Antibody replacements against an autophagy-related protein

The target is a eukaryotic autophagy-related protein: MAKSSFKMEHPLERRQAEAARIREKYPDRIPVIVERAEKSDVPEIDKKKYLVPADLTVGQFVYVVRKRIKLSPEKAIFIFVKNMLPPTAAIMSGVYEEYKDEDGFLYMSYSGENTFGMMI

The starting antibody Fv, numbered sequentially along its heavy (H:) and light (L:) chains, with unprefixed residues reserved for the target: VH: EVQLLESGGGLVQPGGSLRLSCAASGFTLGLYAISWVRQAPGKGLEWVSAIGSSGSYTYYADSVKGRFTISRDNSKNTLYLQMNSLRDEDTAVYYCAKYNLFEWHDGFADWGQGTLVTVSS VL: DIQMTQSPSSLSASVGDRVTITCQASQDIGNELNWYQQRPGKAPKLLIFEASNLHTGVPSRFSGSGSGTDFTFTISSLQPEDIATYYCQQTYQVKPTFGQGTKLEIK

A model of the two together, with the target as the first chain:
């Protein structure tokens, strides 16, 4: 089991306080942690913490992550929440409310591999 | 390559109106927040306005609220600033800057070259 | 609104000198402070974000430190191309504010 490096580097109380402050300051945004899944062949992301507009789709955010890691156009990327692949049309605020962590962040991991095999 | 290009500046009398444009290339504008930042001649930087990726949320400095309107047309990859009731103190170079609402506490990493607005009798 | 005060307003230094610019916030802003360089006639350029993190492609002679209300920007060895005005910016509030700027000249 891969534990989030963000969770390993920051105590729960600090993560909770940070997420709570940001949600109060920016009620229209979602605090998201993005990390590369273990053993993935895609590039490492240089920044983990994101404030994502609540009305953005998952697909739009995947595109942002794709550009951030400078992934070649021919390579696939998959973004998971709690090991599940959310629909690209899903709204980030809905994903947040369903899957947010106890600390108030939404944790997402990305990989070049989809264990559920849905891409054609 | 990411590029931002402002246009629409010029000379206008007090009380007049002007519309600035910021054309984006090398990235999809609709995925990002964008801001207007201005700089009066010989003076420092002043943030003016920002708009979220979908256009649902807009923000204004107190000095321009009620007079300026920020908007975007994502199909044209373009940002606008409608400036009404212009005053002498609005004279400045106006920059658009890529405001990364996706970034936690990041700054303005990408800027245009600016367009000069002169408000004078 | 959070007021950002830079010191000094201007300075002159020689190539190779260590240069220090300070920025003071009117309230605690944690580490939510950025530094920009603006060369004459050019748009501003991001150098440092979150008080101490170098933006991609920025030379290592630039650094930042501080938290709370007092922040420091340092050029470890001044180069001729560093002639510019430097601005700090808080992002603690949704409406960011800039310091008044520090004009740096080479003797």
């Amino acid at each position: 089991m891969a534990k989030s490096s963000f969770k390993m580097e920051h105590p729960l109380e600090r993560r909770q306080a940070e997420a709570a402050r940001i949600r109060e300051k920016y009620p229209d945004r979602i605090p998201v942690i993005v990390e590369r899944a273990e053993k993935s062949d895609v590039p490492e992301i240089d920044k983990k913490k994101y404030l994502v507009p609540a009305d953005l789709t998952v697909g739009q955010f995947v595109y942002v992550v794709r550009k951030r890691i400078k992934l070649s156009p021919e390579k696939a990327i998959f973004i998971f929440v709690k090991n599940m692949l959310p629909p690209t049309a899903a709204i980030m605020s809905g994903v947040y409310e369903e899957y947010k962590d106890e600390d108030g962040f939404l944790y997402m991991s990305y990989s070049g591999e989809n264990t559920f095999g849905m891409m054609i | 390559e990411v590029q931002l290009l402002e246009s629409g500046g010029g000379l206008v009398q007090p009380g007049g109106s002007l519309r600035l444009s910021c054309a984006a290339s090398g990235f999809t504008l609709g995925l990002y927040a964008i801001s207007w930042v201005r700089q009066a001649p010989g003076k420092g930087l002043e943030w003016v306005s920002a708009i979220g990726s979908s256009g649902s949320y807009t923000y204004y400095a107190d000095s321009v609220k009620g007079r300026f309107t920020i908007s975007r047309d994502n199909s044209k990859n373009t940002l606008y600033l409608q400036m009404n009731s212009l005053r002498d103190e609005d004279t400045a170079v106006y920059y658009c800057a890529k405001y990364n609402l996706f970034e936690w506490h990041d700054g303005f990493a990408d800027w245009g070259q600016g367009t000069l607005v002169t408000v004078s009798s | 609104d959070i007021q950002m005060t830079q010191s000094p307003s201007s300075l002159s230094a020689s190539v190779g000198d260590r240069v220090t610019i300070t920025c003071q916030a009117s309230q605690d802003i944690g580490n939510e402070l950025n530094w920009y360089q603006q060369r004459p006639g050019k748009a501003p350029k991001l150098l440092i974000f979150e008080a101490s993190n170098l933006h991609t492609g920025v030379p290592s002679r630039f650094s930042g430190s501080g938290s709370g209300t007092d922040f420091t920007f340092t050029i470890s060895s001044l180069q001729p191309e560093d002639i510019a005005t430097y601005y700090c910016q808080q992002t603690y509030q949704v409406k960011p504010t800039f310091g008044q700027g520090t004009k740096l000249e080479i003797k």

All structures and binding effects here are computed predictions, not measurements.

The first step combines H:L101Y, H:F102V and L:Q93E. In CDR-H3, H:L101 has no lasting contact, while H:F102 makes a backbone hydrogen bond with L51 and lies against V52, P53, L56, F61 and V64. In CDR-L3, L:Q93 grazes K25 and Y26. Predicted binding is reduced. The antibody cannot be placed reliably, and no single replacement can be blamed.

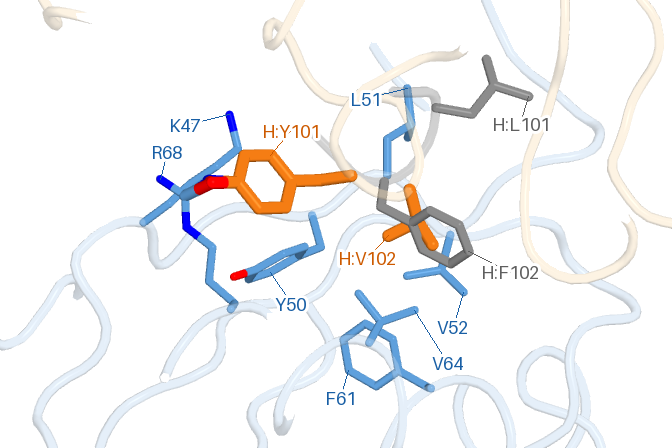
H:F102V and H:L101Y near Y50, L51, F61 and V64, with old side chains gray, new ones orange and target residues blue. In every panel, a dashed line is a polar contact in that particular model; the description keeps to bonds found in a majority of the models.

Again from the start, H:F102V is paired with H:Y99D and L:E32D. H:Y99, in CDR-H3, brushes Y26 and R29, and L:E32, in CDR-L1, forms salt bridges with R21 and K25. This variant ranks lower, with an uncertain pose. A shorter acid might reach those basic residues less easily, but its effect is not isolated.

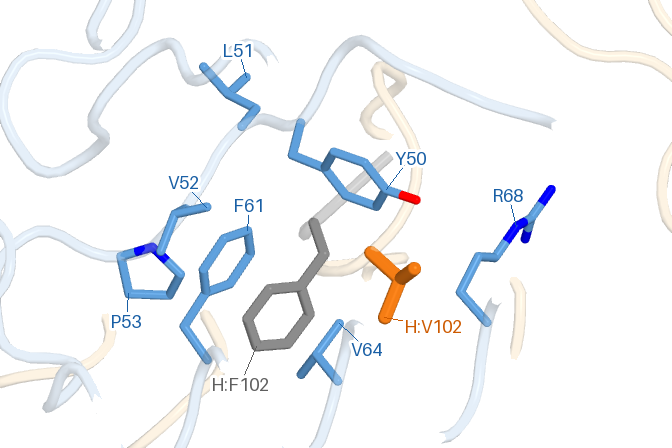
H:F102V with L51, P53, F61 and V64.

L:Y92F removes the hydroxyl from a CDR-L3 ring that rests on R21, at a position hydrogen-bonded through backbone to K25. Predicted binding is essentially unchanged. Phenylalanine still rests on R21, now with a backbone hydrogen bond to that residue, so the hydroxyl seems dispensable. The start remains the working design.

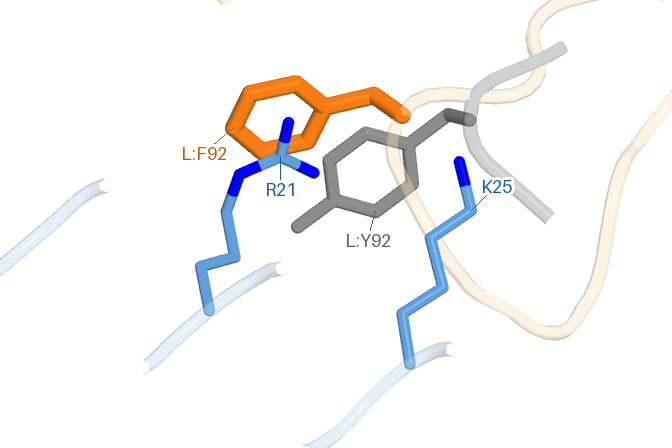
L:Y92F beside R21 and K25.

Next come H:Y57W, H:Y59N and H:F102E. In CDR-H2, H:Y57 leans on D28 and H:Y59 just reaches it; H:F102 occupies its hydrophobic patch. Computed binding goes down. H:W57 lies on P27, H:N59 makes no lasting contact, and H:E102 only skims R68. Contacts appear elsewhere with Y26 and K25, but H:E103 loses its salt bridge to R68 and H:W104 loses E18. A charge probably suits the greasy patch poorly, though the other replacements may contribute.

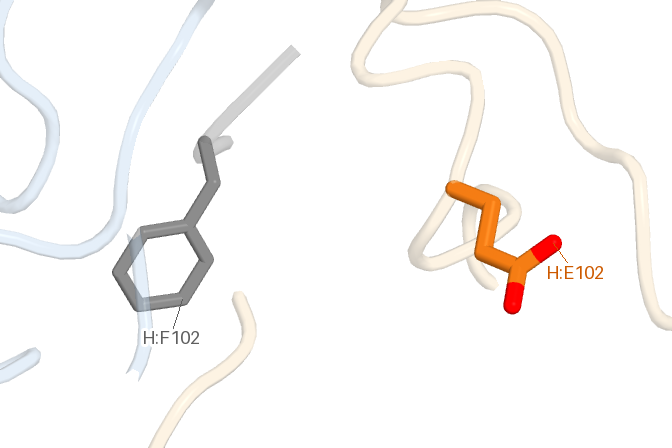
H:F102E, with the old binder overlaid on the new pose and no target residue near enough to draw.

The following step makes H:Y32R, H:F102P and L:Y92W. H:Y32, in CDR-H1, lightly touches K67, H:F102 bonds to the L51 backbone, and L:Y92 covers R21. The set is predicted to be very harmful. No dependable pose emerges. Proline lacks an amide hydrogen and could disrupt pairing with the L51 strand, but it is not tested alone.

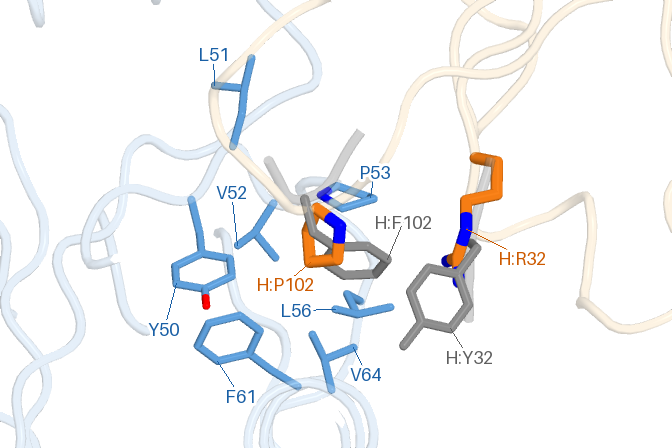
H:F102P and H:Y32R, with Y50, L51, F61 and V64.

H:W104E replaces the CDR-H3 tryptophan that hydrogen-bonds to E18 and nestles among E18, I22, P31, K49, Y50, L51 and F105. The variant is predicted to bind far more weakly, and its position is unresolved. Glutamate would probably leave this largely hydrophobic pocket underfilled while bringing a like charge toward E18.

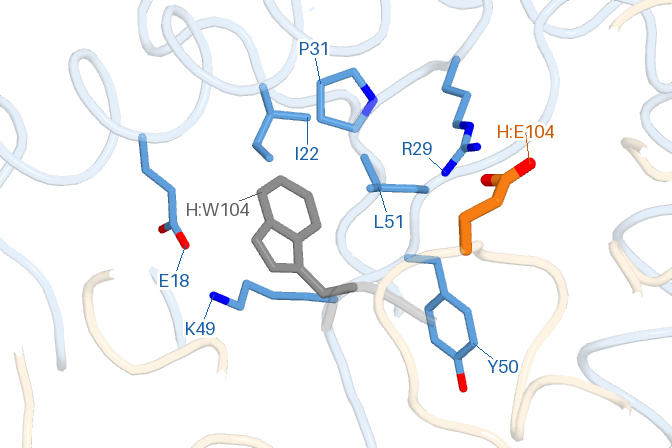
H:W104E, overlaid on the earlier pose, among E18, I22, P31 and L51.

H:Y99E puts an acid where tyrosine brushes Y26 and R29. It ranks lower. The glutamate does form a salt bridge with R29, and L:Q93 and L:V94 gain contacts with K25, so the contacts do not explain the loss. Perhaps the tyrosine helps support the loop.

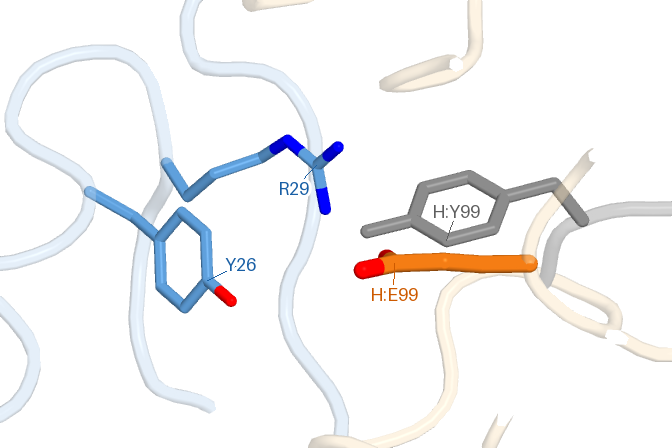
H:Y99E beside Y26 and R29.

H:Y57E exchanges the CDR-H2 ring lying on D28 for a carboxylate. Predicted binding is sharply reduced. The pose becomes uncertain, plausibly because packing is lost and neighboring acids repel.

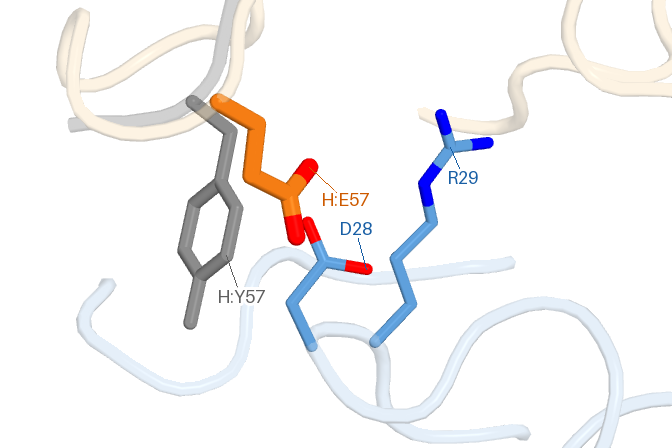
H:Y57E, overlaid on the earlier pose, near D28 and R29.

H:E103G, H:W104Y and L:Q93E then go in together. H:E103 forms salt bridges with K47 and R68, H:W104 fills its pocket, and L:Q93 grazes K25 and Y26. The combination ranks far lower and cannot be placed with confidence. Removing the acid and shrinking the ring could each be costly; their shares are unknown.

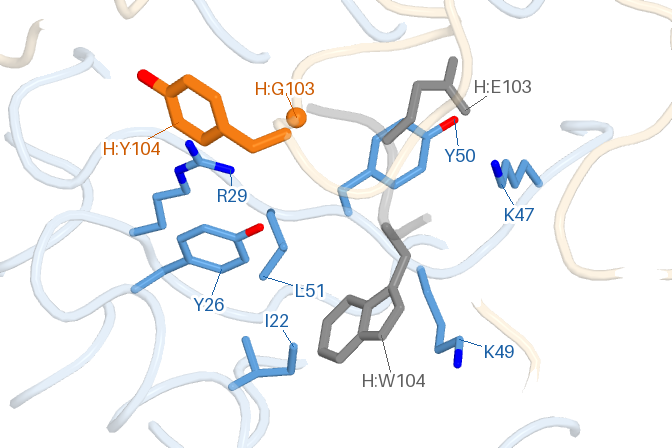
H:W104Y and H:E103G, overlaid on the earlier pose, with I22, K47, K49 and L51.

In CDR-H1, H:L31D replaces a leucine lying against Q60 and Y63. Computed binding goes down steeply, leaving no trustworthy pose. A carboxylate may be poorly accommodated against this uncharged surface.

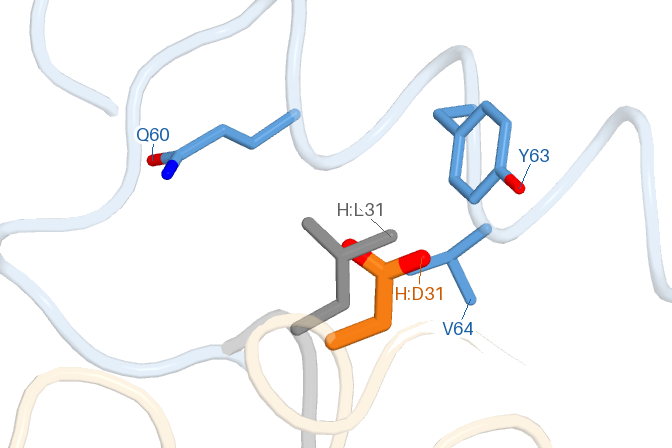
H:L31D, overlaid on the earlier pose, near Q60, Y63 and V64.

H:Y99W enlarges the ring at the edge of Y26 and R29. This is predicted to be very harmful, and the binding mode is unclear. Since glutamate also ranks lower here, tyrosine may have a particular fit at the base of CDR-H3 that its slight target contacts conceal.

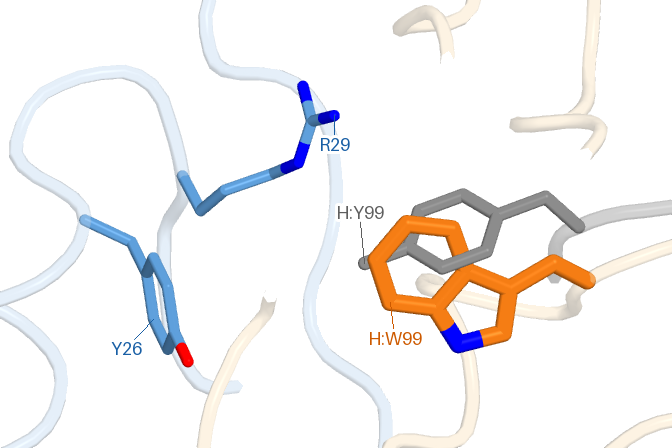
H:Y99W with Y26 and R29.

L:T91K lengthens a CDR-L3 residue that has a backbone hydrogen bond to K25. The variant is predicted to bind more weakly. Its placement is unreliable, but a positive charge near K25 is a plausible cause.

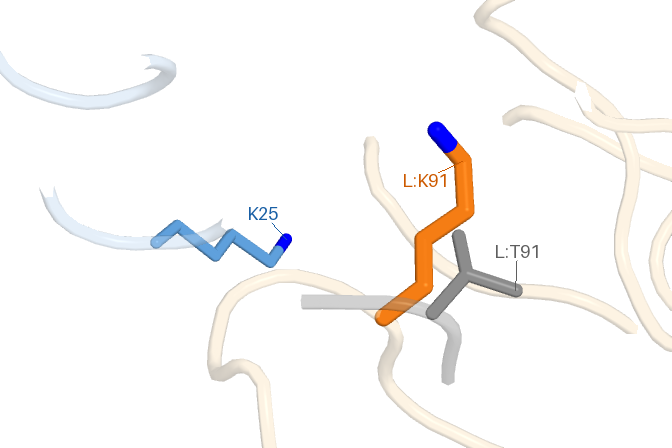
L:T91K next to K25.

H:L101K changes the CDR-H3 leucine that has no lasting target contact. Predicted binding is reduced. Lysine finds no partner either, while H:Y59 and L:V94 gain contacts with K25. These contacts do not account for the drop, although nearby K67 and R68 might disfavor another positive charge.

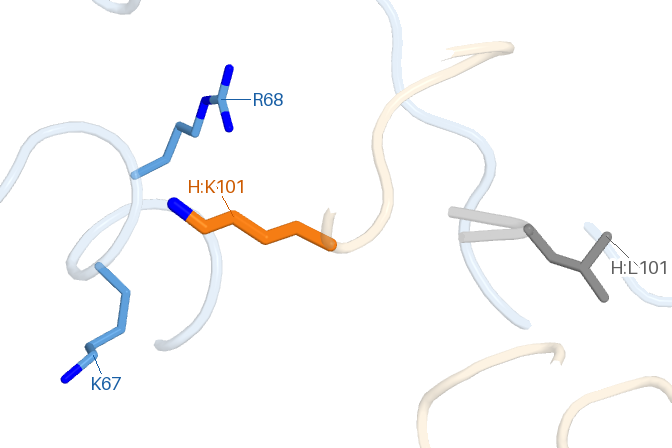
H:L101K near K67 and R68, with the old binder overlaid on the new pose.

H:L31P returns to the leucine against Q60 and Y63. It ranks higher and becomes the working design. Proline only grazes P53, but H:D106 gains a salt bridge with K25 and contact with Y26, while L:Y92 loses its hydrogen bond to K25. The leucine's packing thus looks dispensable, suggesting that aspartate's trouble was its charge. Proline may help by stiffening CDR-H1 or shifting the antibody's seat.

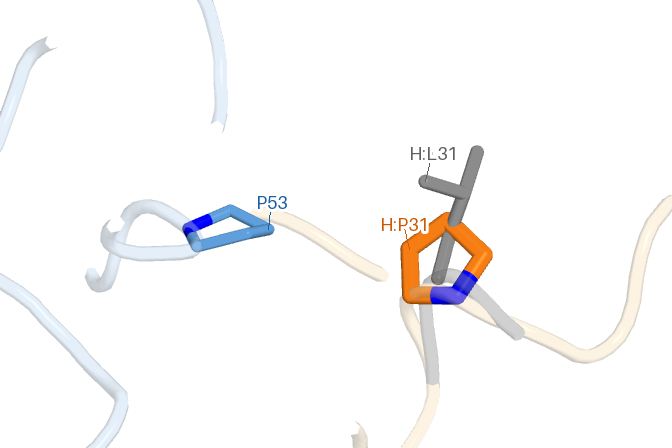
H:L31P beside P53, with the old binder overlaid on the new pose.

On that background, H:D106P replaces the CDR-H3 aspartate, which bridges to K25 and both hydrogen-bonds to and rests on Y26. Computed binding goes up, and the replacement is kept. Proline retains only the packing on Y26, but H:S54 gains hydrogen bonds to D28 and L:E50 a salt bridge with K47. A more constrained loop may outweigh the lost polar contacts.

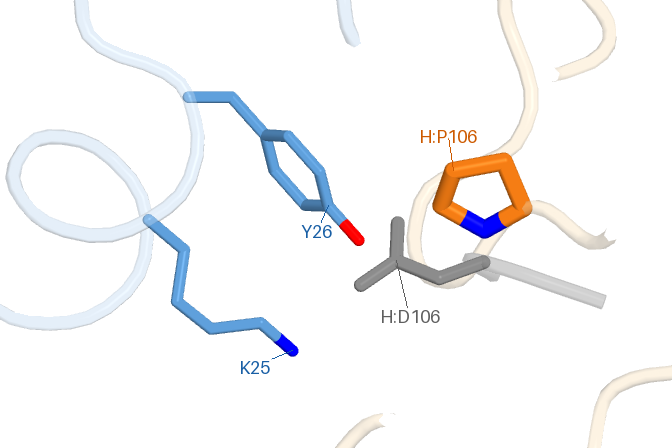
H:D106P with K25 and Y26.

With both prolines in place, H:F102V is combined with L:N53D and L:V94I. H:F102 holds the L51 backbone and the hydrophobic patch, L:N53 in CDR-L2 just reaches K47, and L:V94 in CDR-L3 now lies on K25. Predicted binding is improved, and all three are carried forward. H:V102 keeps the L51 bond and contacts Y50, F61 and V64, L:D53 forms a salt bridge with K47, and L:I94 rests on Y26. H:P31 also reaches L56, and H:N100 and H:L101 gain backbone hydrogen bonds to R29. Charge pairing and a closer loop fit may both contribute, but none is isolated. Valine at H:102 is evidently acceptable here, so its earlier showings may reflect its companions or the background.

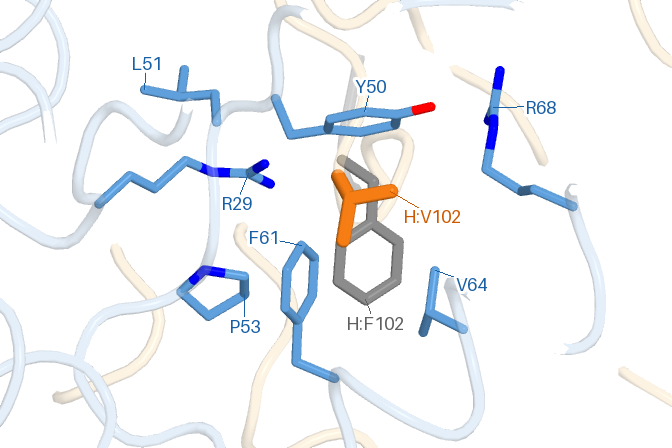
H:F102V among Y50, L51, F61 and V64.

The best design carries H:L31P, H:F102V, H:D106P, L:N53D and L:V94I, and ranks far higher than the start, with a confidently predicted interface: VH: EVQLLESGGGLVQPGGSLRLSCAASGFTLGPYAISWVRQAPGKGLEWVSAIGSSGSYTYYADSVKGRFTISRDNSKNTLYLQMNSLRDEDTAVYYCAKYNLVEWHPGFADWGQGTLVTVSS VL: DIQMTQSPSSLSASVGDRVTITCQASQDIGNELNWYQQRPGKAPKLLIFEASDLHTGVPSRFSGSGSGTDFTFTISSLQPEDIATYYCQQTYQIKPTFGQGTKLEIK

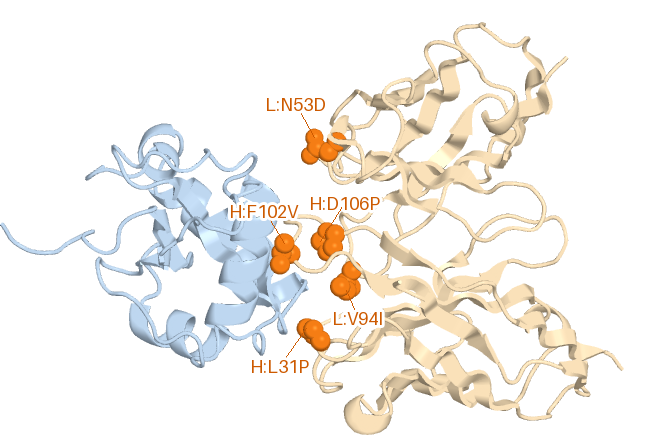
The final complex, target pale blue and antibody pale orange, with side chains that differ from the start as orange spheres.

The predictions favor an interface centered on CDR-H3: tryptophan at H:104 in the pocket of I22, P31, L51 and F105, and a hydrophobic residue at H:102 against F61 and V64, with its backbone paired to L51. Around these, they favor acids facing the target's basic residues: H:E103 at R68, L:E32 at R21 and K25, and L:E50 and L:D53 at K47. Tyrosine suits H:57 and H:99, either tyrosine or phenylalanine serves at L:92, and proline suits H:31 and H:106. They disfavor acids at H:31, H:57, H:99 and H:104, tryptophan at H:99, and lysine at H:101 or L:91. A new salt bridge alone does not guarantee better predicted binding.